The target was a DUF1877 family protein from Streptomycetaceae.

Target sequence: MGMIGMYVRLRPAEFRRALREPEWARELANGLAEAEWAAPEAPSPPPSPPGAGAARCHSTDKAWHALSFLLDRIGFPVDAVHGDAAVPGASPWGYGPPRHLAPDRVAAAAEALAATPPDVLVDGVTARDLAAEDVYPAAVWQRGEPLEWVVDHYRELERFFRGAAREGDGMLVWIE

Starting nanobody (VHH), numbered sequentially rather than by an antibody scheme: EVQLVESGGGLVQAGGSLRLSCVASGIDIDEVGMAWYRQPPGNERDWVATIFENVTMYADSVKGRFTVSRDNAKNTLYLQMNSLEPEDTATYYCWDGESNIWGQGTLVTVSS

A model of the two together, with the target as the first chain:
């Protein structure tokens, strides 16, 4: 149990509507998540369209804080973990309201992620460093867990943003 | 069964301070995400602050004025509210993110 980083990519018209109609956005996001994660026996996702990844929902699980710390450390140009701003008028979707990245910000993030190999992301950083900065989950870093599971989440996040950018999608992001 | 009991609400003048408490039973608050919400009269519940482990997060409207904390020995969540404004008038609720259980609420009224 814990604080889980969550994403949904929205087609441009859906994104614009979500900013006007946050309850509609919540229902859409819930429906997509149900379709993608509530049917584990379903066939594999359809073949990837251009832009990789067929899924419209993604989770960094508990890696979100470590990813945020690592990206901030290298001066990453877009907040791919927390988004730019809260969806106006939205109720909380857990530990706060959903935040958003417009399609051009998603594209910028995808470009920067593709240009940033995992070795650059974690260069010179150890679990001890994350523990010293009180990065969530504190117990993981205090016991010296290797960063590889965060790097795995980073690679998946890059693929997710790349797919979203290729379709011109916007993004909603929240902690649940 | 999880129970959350808020206290510490009351009437205070603008610029004043209050500290709210939420005593938990049936869970250990250091093992779950806990949050404060508030419901202004006639409005929906709004998120105020979250604490989980070493992470605290705040709604933009309360940053710099409110502080969430906990005392694990007393299994109690706190909300320190400083520089209170009339717009902070609301019933404040404690929330357990693990079980999705709410407290009964404590009313804060900020007079101008």
């Amino acid at each position: 149990m814990g604080m889980i980083g969550m994403y949904v990519r929205l087609r441009p018209a859906e994104f614009r509507r979500a900013l006007r109609e946050p309850e509609w956005a919540r229902e859409l996001a819930n429906g997509l998540a149900e379709a993608e994660w509530a049917a584990p026996e379903a066939p594999s996702p359809p073949p990837s369209p251009p832009g990789a990844g067929a899924a419209r929902c993604h989770s960094t699980d508990k890696a979100w804080h470590a990813l945020s710390f690592l990206l901030d450390r290298i001066g990453f140009p877009v907040d791919a973990v927390h988004g730019d701003a809260a969806v106006p008028g939205a109720s909380p979707w857990g530990y706060g309201p959903p935040r958003h990245l417009a399609p051009d910000r998603v594209a910028a993030a995808a470009e920067a992620l593709a240009a940033t190999p995992p070795d650059v992301l974690v260069d010179g950083v150890t679990a001890r460093d994350l523990a010293a900065e009180d990065v969530y989950p504190a117990a993981v870093w205090q016991r010296g867990e290797p960063l590889e599971w965060v790097v795995d989440h980073y690679r998946e996040l890059e693929r997710f943003f790349r797919g979203a950018a290729r379709e011109g999608d916007g993004m909603l992001v929240w902690i649940e | 069964e999880v129970q959350l009991v808020e206290s510490g609400g009351g009437l205070v003048q603008a610029g004043g301070s209050l500290r709210l408490s939420c005593v938990a039973s049936g869970i250990d608050i250091d093992e779950v995400g806990m949050a404060w919400y508030r419901q202004p009269p006639g409005n929906e519940r709004d998120w105020v602050a979250t604490i989980f482990e070493n992470v605290t997060m705040y709604a933009d409207s309360v940053k710099g004025r409110f502080t969430v904390s906990r005392d694990n020995a007393k299994n109690t969540l706190y909300l320190q509210m400083n520089s209170l404004e009339p717009e902070d008038t609301a019933t404040y609720y404690c929330w357990d993110g693990e079980s999705n259980i709410w407290g009964q609420g404590t009313l804060v009224t900020v007079s101008s």

All structures and binding outcomes were predicted by computation, and none was measured.

## Mutant 1

G33F+F52D ranked far worse than the starting nanobody, which remained the template. In CDR1, Gly33 had only grazed target Tyr95, while Phe52 in CDR2 had packed against target Gly2 and Met3. The mutant could not be placed reliably on the target. A carboxylate beside methionine and a bulky ring in place of glycine were both plausible liabilities.

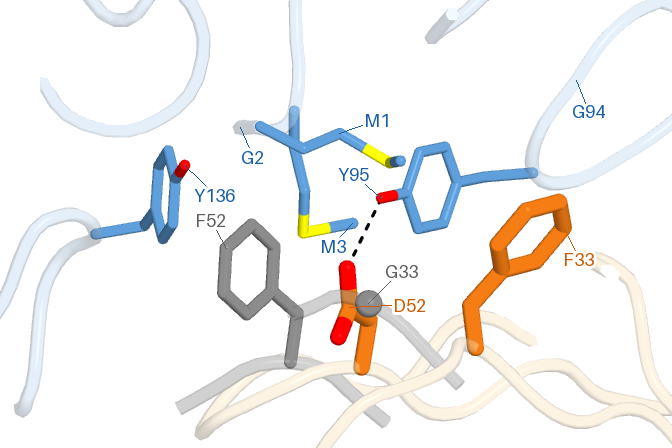
F52D and G33F near target Gly2, Met3 and Tyr95, with old side chains in gray, new ones in orange and target residues in blue. Only one of the repeated predictions is pictured each time, with dashes for its possible hydrogen bonds; the text counts only contacts that most of the models share.

## Mutant 2

Predicted affinity fell with F52I+E53T+G97D. In the template, Glu53 had rested against target Tyr136 and hydrogen-bonded to the backbone of target Ala138, and Gly97 in CDR3 had brushed target Tyr95. No dependable binding mode emerged. Threonine may have been too short to replace Glu53, although the loss of the ring at 52 or the new charge at 97 could also have mattered.

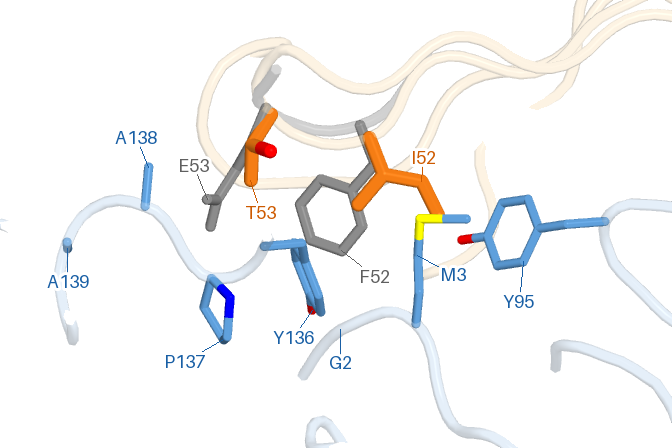
F52I and E53T, overlaid on the template's pose, near target Met3, Tyr136 and Ala138.

## Mutant 3

G33L+W95T was predicted to diminish binding sharply. Binder Trp95 had lain against target Gly94 and Tyr95, offering a broad surface that threonine could hardly reproduce. Leu33 added bulk near the same tyrosine, but the modelled complex was too uncertain to show what either new residue did.

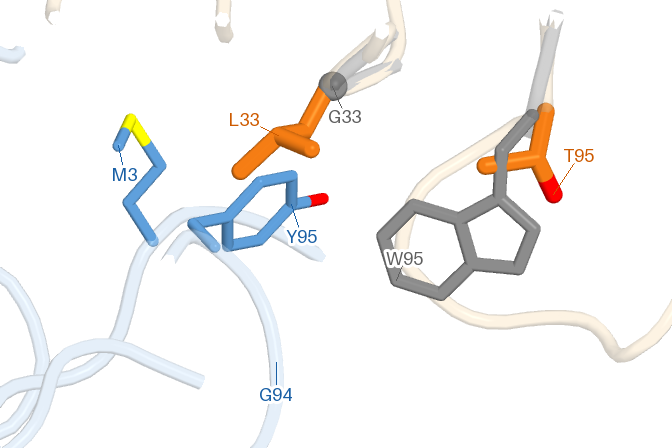
W95T and G33L, superimposed on the template's pose, beside target Met3, Gly94 and Tyr95.

## Mutant 4

T50V+F52Y left predicted affinity about the same and was not retained. Val50 met target Tyr95 as the similarly shaped threonine had, and Tyr52 preserved the packing against target Gly2 and Met3. Both conservative substitutions appeared to be tolerated, although binder Trp95 lost contact with target Gly94.

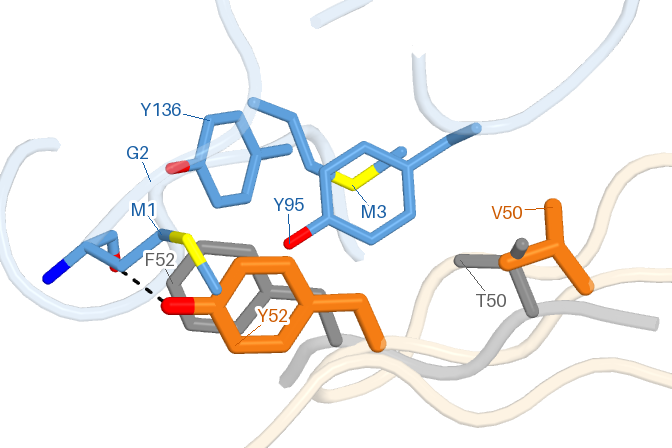
F52Y and T50V with target Gly2, Met3 and Tyr95.

## Mutant 5

With T50K+E53D, predicted affinity fell steeply. Compact Thr50, which had sat against target Tyr95, became a long, charged residue, and the acid that had reached target Tyr136 and Ala138 was shortened by a methylene. Crowding and lost reach were possible causes, but there was no trustworthy structure to distinguish them.

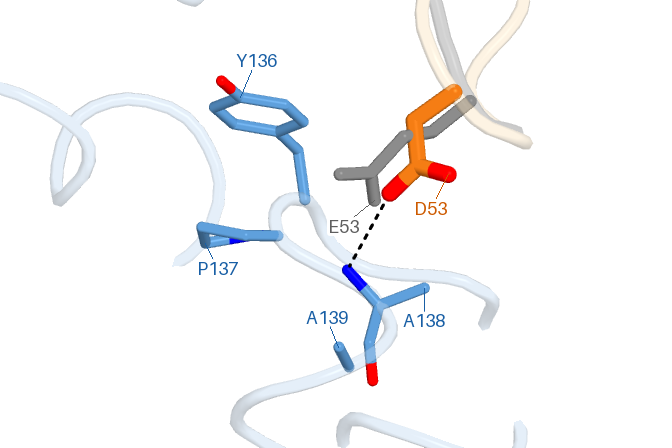
E53D beside target Tyr136, Pro137 and Ala138.

## Mutant 6

G33P+G97A ranked about level with the template, which was kept. Pro33 packed against target Met1 and Tyr95, where glycine had made only a glancing contact with the tyrosine. Ala97 had no persistent partner on the target. The added packing thus brought no net benefit in this pairing.

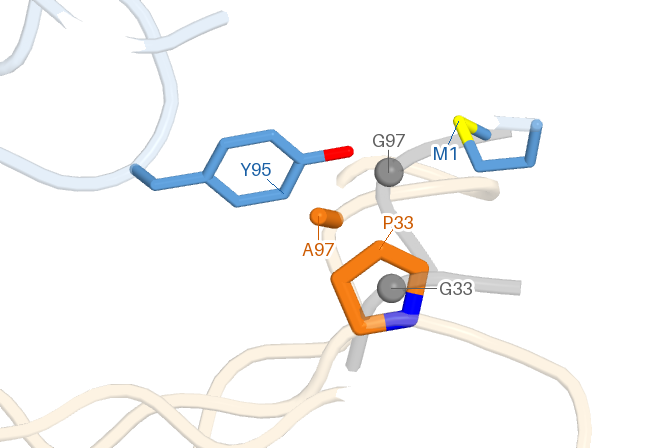
G33P and G97A with target Met1 and Tyr95.

## Mutant 7

A large drop in predicted affinity followed G33L+M57Y. Binder Met57 had lightly touched target Met3 and Tyr95, and Gly33 had skimmed the same tyrosine. The mutant's placement was uncertain. Enlarging both residues may have demanded more room than this surface offered.

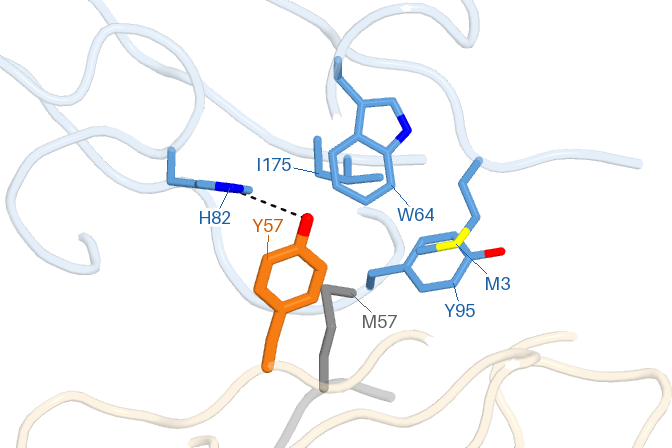
M57Y near target Met3, Trp64, Tyr95 and Ile175.

## Mutant 8

N54T+M57R ranked worse. Binder Asn54 had packed against target Asp134 and hydrogen-bonded to its backbone, an arrangement that branched threonine might not reproduce. Arg57 introduced a charge near target Met3 and Tyr95. Without a convincing model of the complex, both explanations remained tentative.

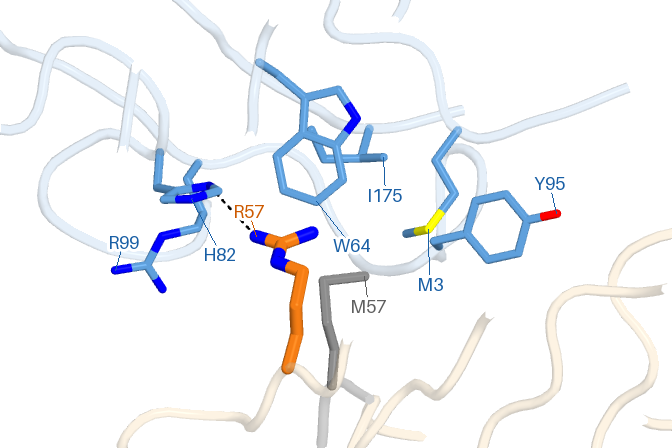
M57R near target Met3, Tyr95, Arg99 and Ile175.

## Mutant 9

Predicted affinity rose with G97I+S99R, and this mutant became the template. Ile97 packed against target Tyr95, which glycine had scarcely reached, while binder Trp95 lost its contact with target Gly94. Binder residue 99 made no lasting contact as either serine or arginine. Nonpolar packing against the tyrosine ring was the likelier source of the gain, though neither substitution was tested alone.

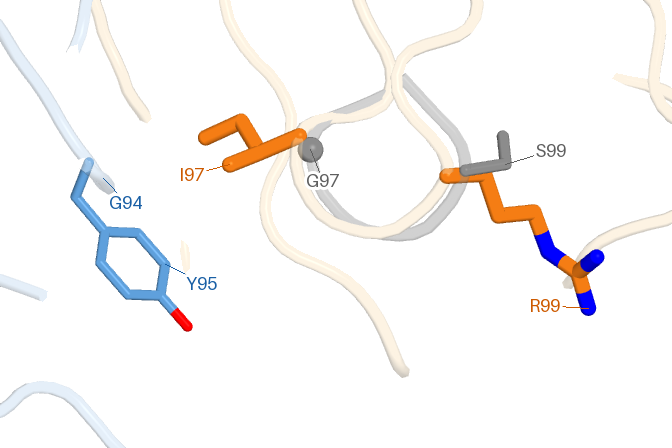
G97I and S99R with target Gly94 and Tyr95, the earlier binder overlaid on the new pose.

## Mutant 10

N54K+I97E was predicted to diminish binding. Asn54 had hydrogen-bonded to both the backbone and side chain of target Asp134, and Lys54 traded those bonds for a salt bridge. Glu97 still met target Tyr95 but brought a charge to the ring. Binder Glu53 gained packing against target Tyr136, whereas binder Thr50 lost a hydrogen bond to the target Tyr95 backbone. The new ion pair apparently did not offset the losses.

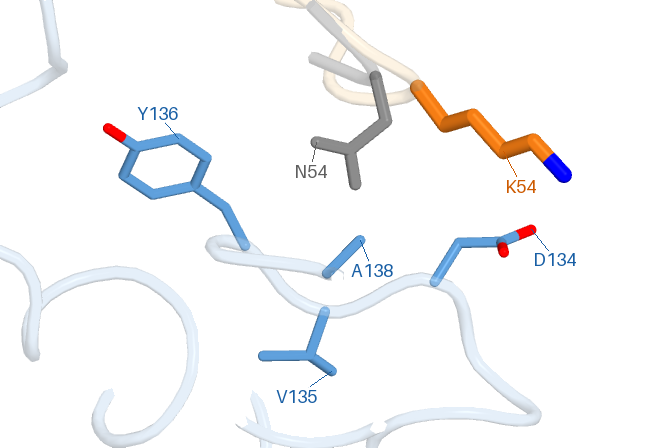
N54K beside target Asp134, Val135 and Tyr136.

## Mutant 11

G33T+F52L ranked much worse than the template. There, Phe52 had nestled among target Met1, Gly2, Met3 and Tyr95, with Gly33 just reaching the tyrosine. The mutant had no well-defined bound position. Hydrophobicity without a flat ring may have been insufficient at 52, or threonine may have fitted poorly at 33.

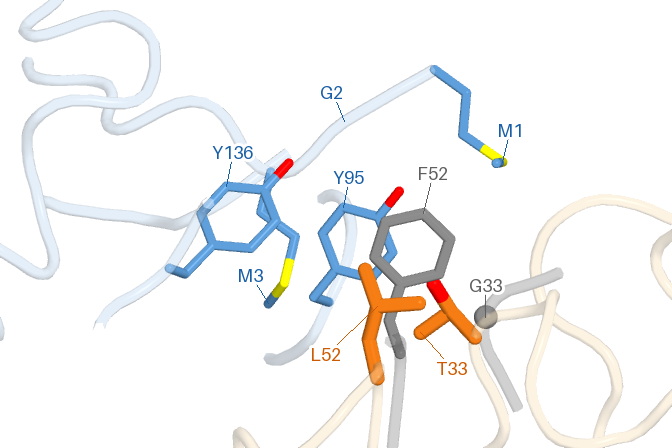
F52L and G33T among target Met1, Gly2, Met3 and Tyr95.

## Mutant 12

For F52Y+N54L+I97W, predicted affinity fell. Tyr52 kept the phenylalanine's contacts and, along with binder Glu53, reached target Tyr136, while Trp97 covered target Gly94 as well as Tyr95. Leu54 still touched target Asp134 but lost the amide's hydrogen bonds. This suggested that broader packing was a poor exchange for those polar contacts.

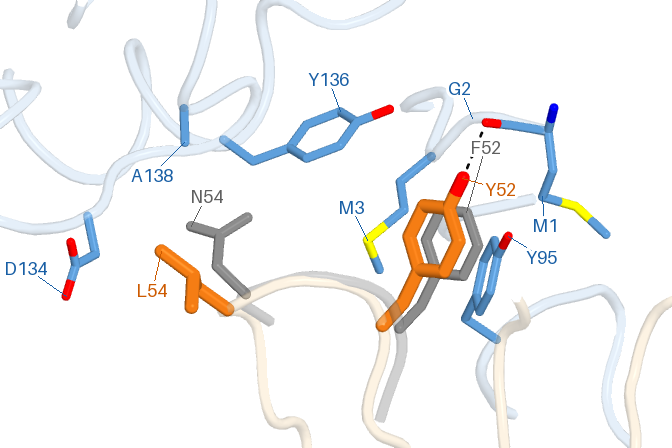
F52Y and N54L with target Met3, Tyr95, Asp134 and Tyr136.

## Mutant 13

F52H+M57L+E98T was predicted to boost binding and was carried forward. His52 retained packing against target Met3 and Tyr95 and added hydrogen bonds to that tyrosine and the target Met1 backbone. Leu57 met target Ile175, whereas methionine had lain against target Met3 and Tyr95. Thr98 grazed target Met1, and binder Glu53 gained contact with target Tyr136. A ring able to both pack and hydrogen-bond plausibly helped, but its share of the gain was not isolated.

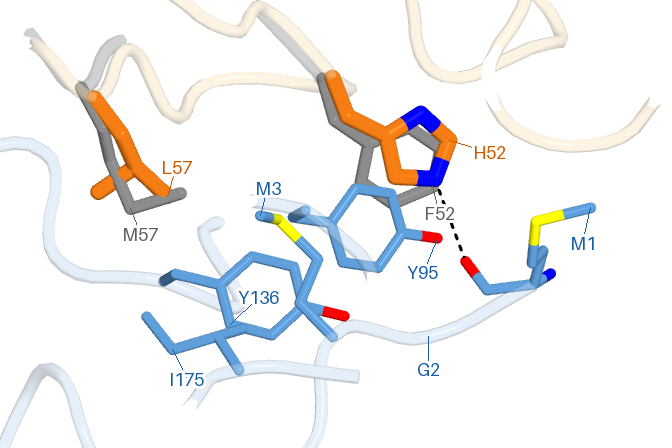
F52H and M57L with target Met1, Met3, Tyr95 and Ile175.

## Mutant 14

G33N+N54L+T98K ranked far worse than the new template. Asn54 had hydrogen-bonded to target Asp134 and also packed against target Tyr136, while residues 33 and 98 had made only marginal contacts. No reliable complex was obtained. Leucine's lack of a polar group was a likely cost, possibly compounded by the other substitutions.

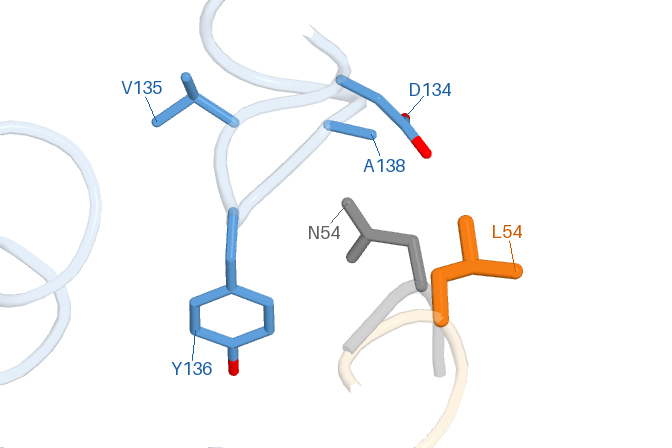
N54L, laid onto the template's pose, beside target Asp134 and Tyr136.

## Mutant 15

Predicted affinity fell markedly with G33L+T50F. Thr50 had both packed against target Tyr95 and hydrogen-bonded to its backbone. Phenylalanine removed the hydroxyl and, together with Leu33, may have crowded the tyrosine, although the mutant's binding geometry was unresolved.

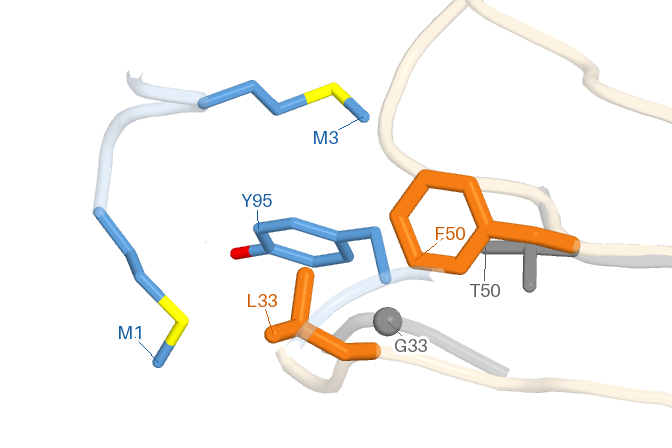
T50F and G33L, overlaid on the template's pose, near target Met1, Met3 and Tyr95.

## Mutant 16

I29V+G33P ranked better and became the template. Pro33 again packed against target Met1 and Tyr95, while residue 29 had no stable target contact before or after. Framework Asp60 gained a hydrogen bond to the backbone of target Ala86, and binder His52 lost its bond to target Tyr95. Compact, rigid proline may have suited the site, but the neutral result of G33P+G97A suggested that any benefit depended on context.

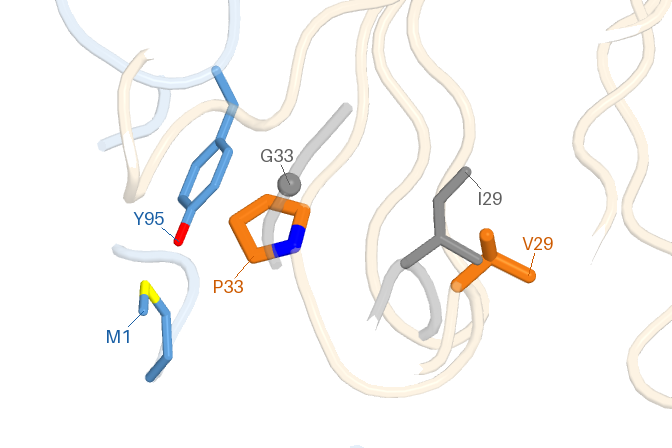
G33P and I29V with target Met1 and Tyr95.

## Mutant 17

H52Y+V55Y was predicted to diminish binding greatly. Tyr52 still packed but lacked histidine's hydrogen bond to the target Met1 backbone. Val55 had fitted among target Met3, Trp64 and Tyr136, whereas Tyr55 contacted target Met3 and His65. Binder Asn54 also lost its bond to the target Asp134 backbone, suggesting that the larger rings displaced CDR2.

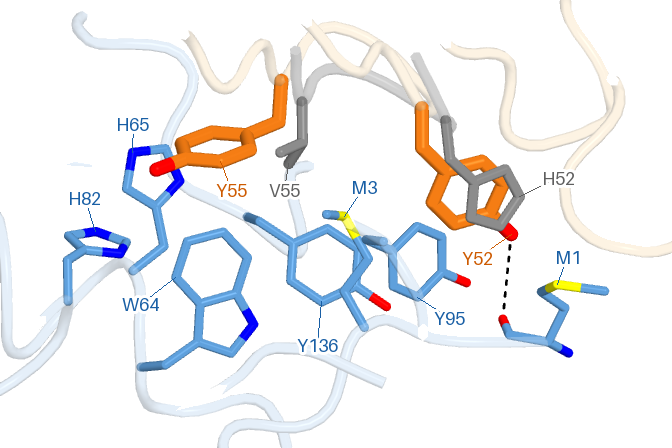
V55Y and H52Y near target Met1, Met3, Trp64, His65 and Tyr136.

## Mutant 18

With V55E+L57V, the nanobody ranked far worse. Val55 had occupied a largely nonpolar site, and Leu57 had spanned target Tyr95 and Ile175. The mutant could not be positioned with confidence. Burying a carboxylate at 55 was probably costly, and valine may have been too short at 57.

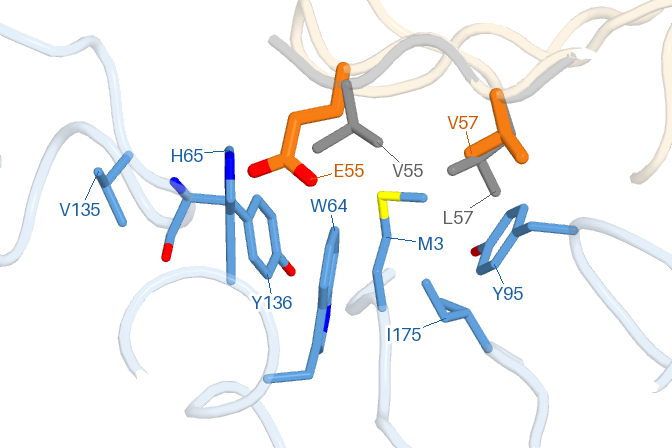
V55E and L57V, superimposed on the template's pose, near target Trp64, Tyr95, Tyr136 and Ile175.

## Final design and target preferences

Mutant 16 was the best overall. It carried I29V+G33P+F52H+M57L+G97I+E98T+S99R, ranked far better than the starting nanobody and had a confidently predicted interface.

Final sequence: EVQLVESGGGLVQAGGSLRLSCVASGIDVDEVPMAWYRQPPGNERDWVATIHENVTLYADSVKGRFTVSRDNAKNTLYLQMNSLEPEDTATYYCWDITRNIWGQGTLVTVSS

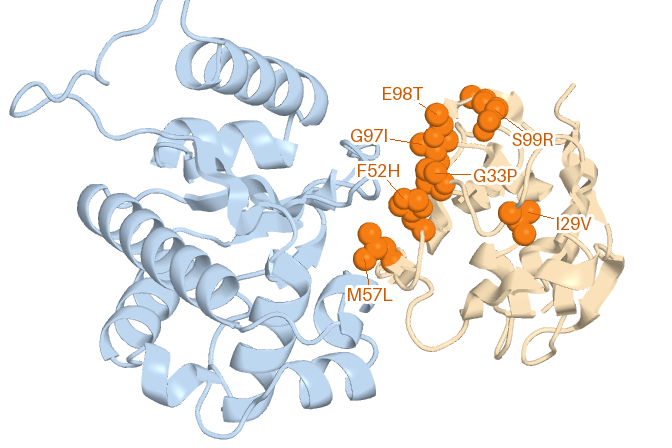
The whole final complex, with the target in pale blue, the binder in pale orange and side chains that differ from the start as orange spheres.

The predictions favored an interface carried mainly by CDR2. They preferred a small residue such as Thr50 against target Tyr95, a ring at 52 (histidine in the best design) against the target's N-terminus, and the Asn54 amide bonded to target Asp134. Glu53 leaned on target Tyr136, compact Val55 fitted among target Met3, Trp64 and Tyr136, and aliphatic Leu57 reached target Tyr95 and Ile175.

Around this core, binder Pro33 met target Met1 and Tyr95. Framework Tyr37 and Trp47 set aromatic surfaces against target Pro92, with Trp47 also covering target Gly96 and Pro97. Binder Asp60 bonded to the target Ala86 backbone and formed a salt bridge with target Arg99. Binder Ile97 accompanied an earlier gain but was not among the final contacts.

The predictions disfavored mutants with anything tried other than glycine or proline at 33, large residues at 50, non-aromatic residues at 52, shorter side chains at 53, replacements for Asn54, or charged or aromatic residues at 55 and 57. Because substitutions were always combined, each of these preferences remained an inference.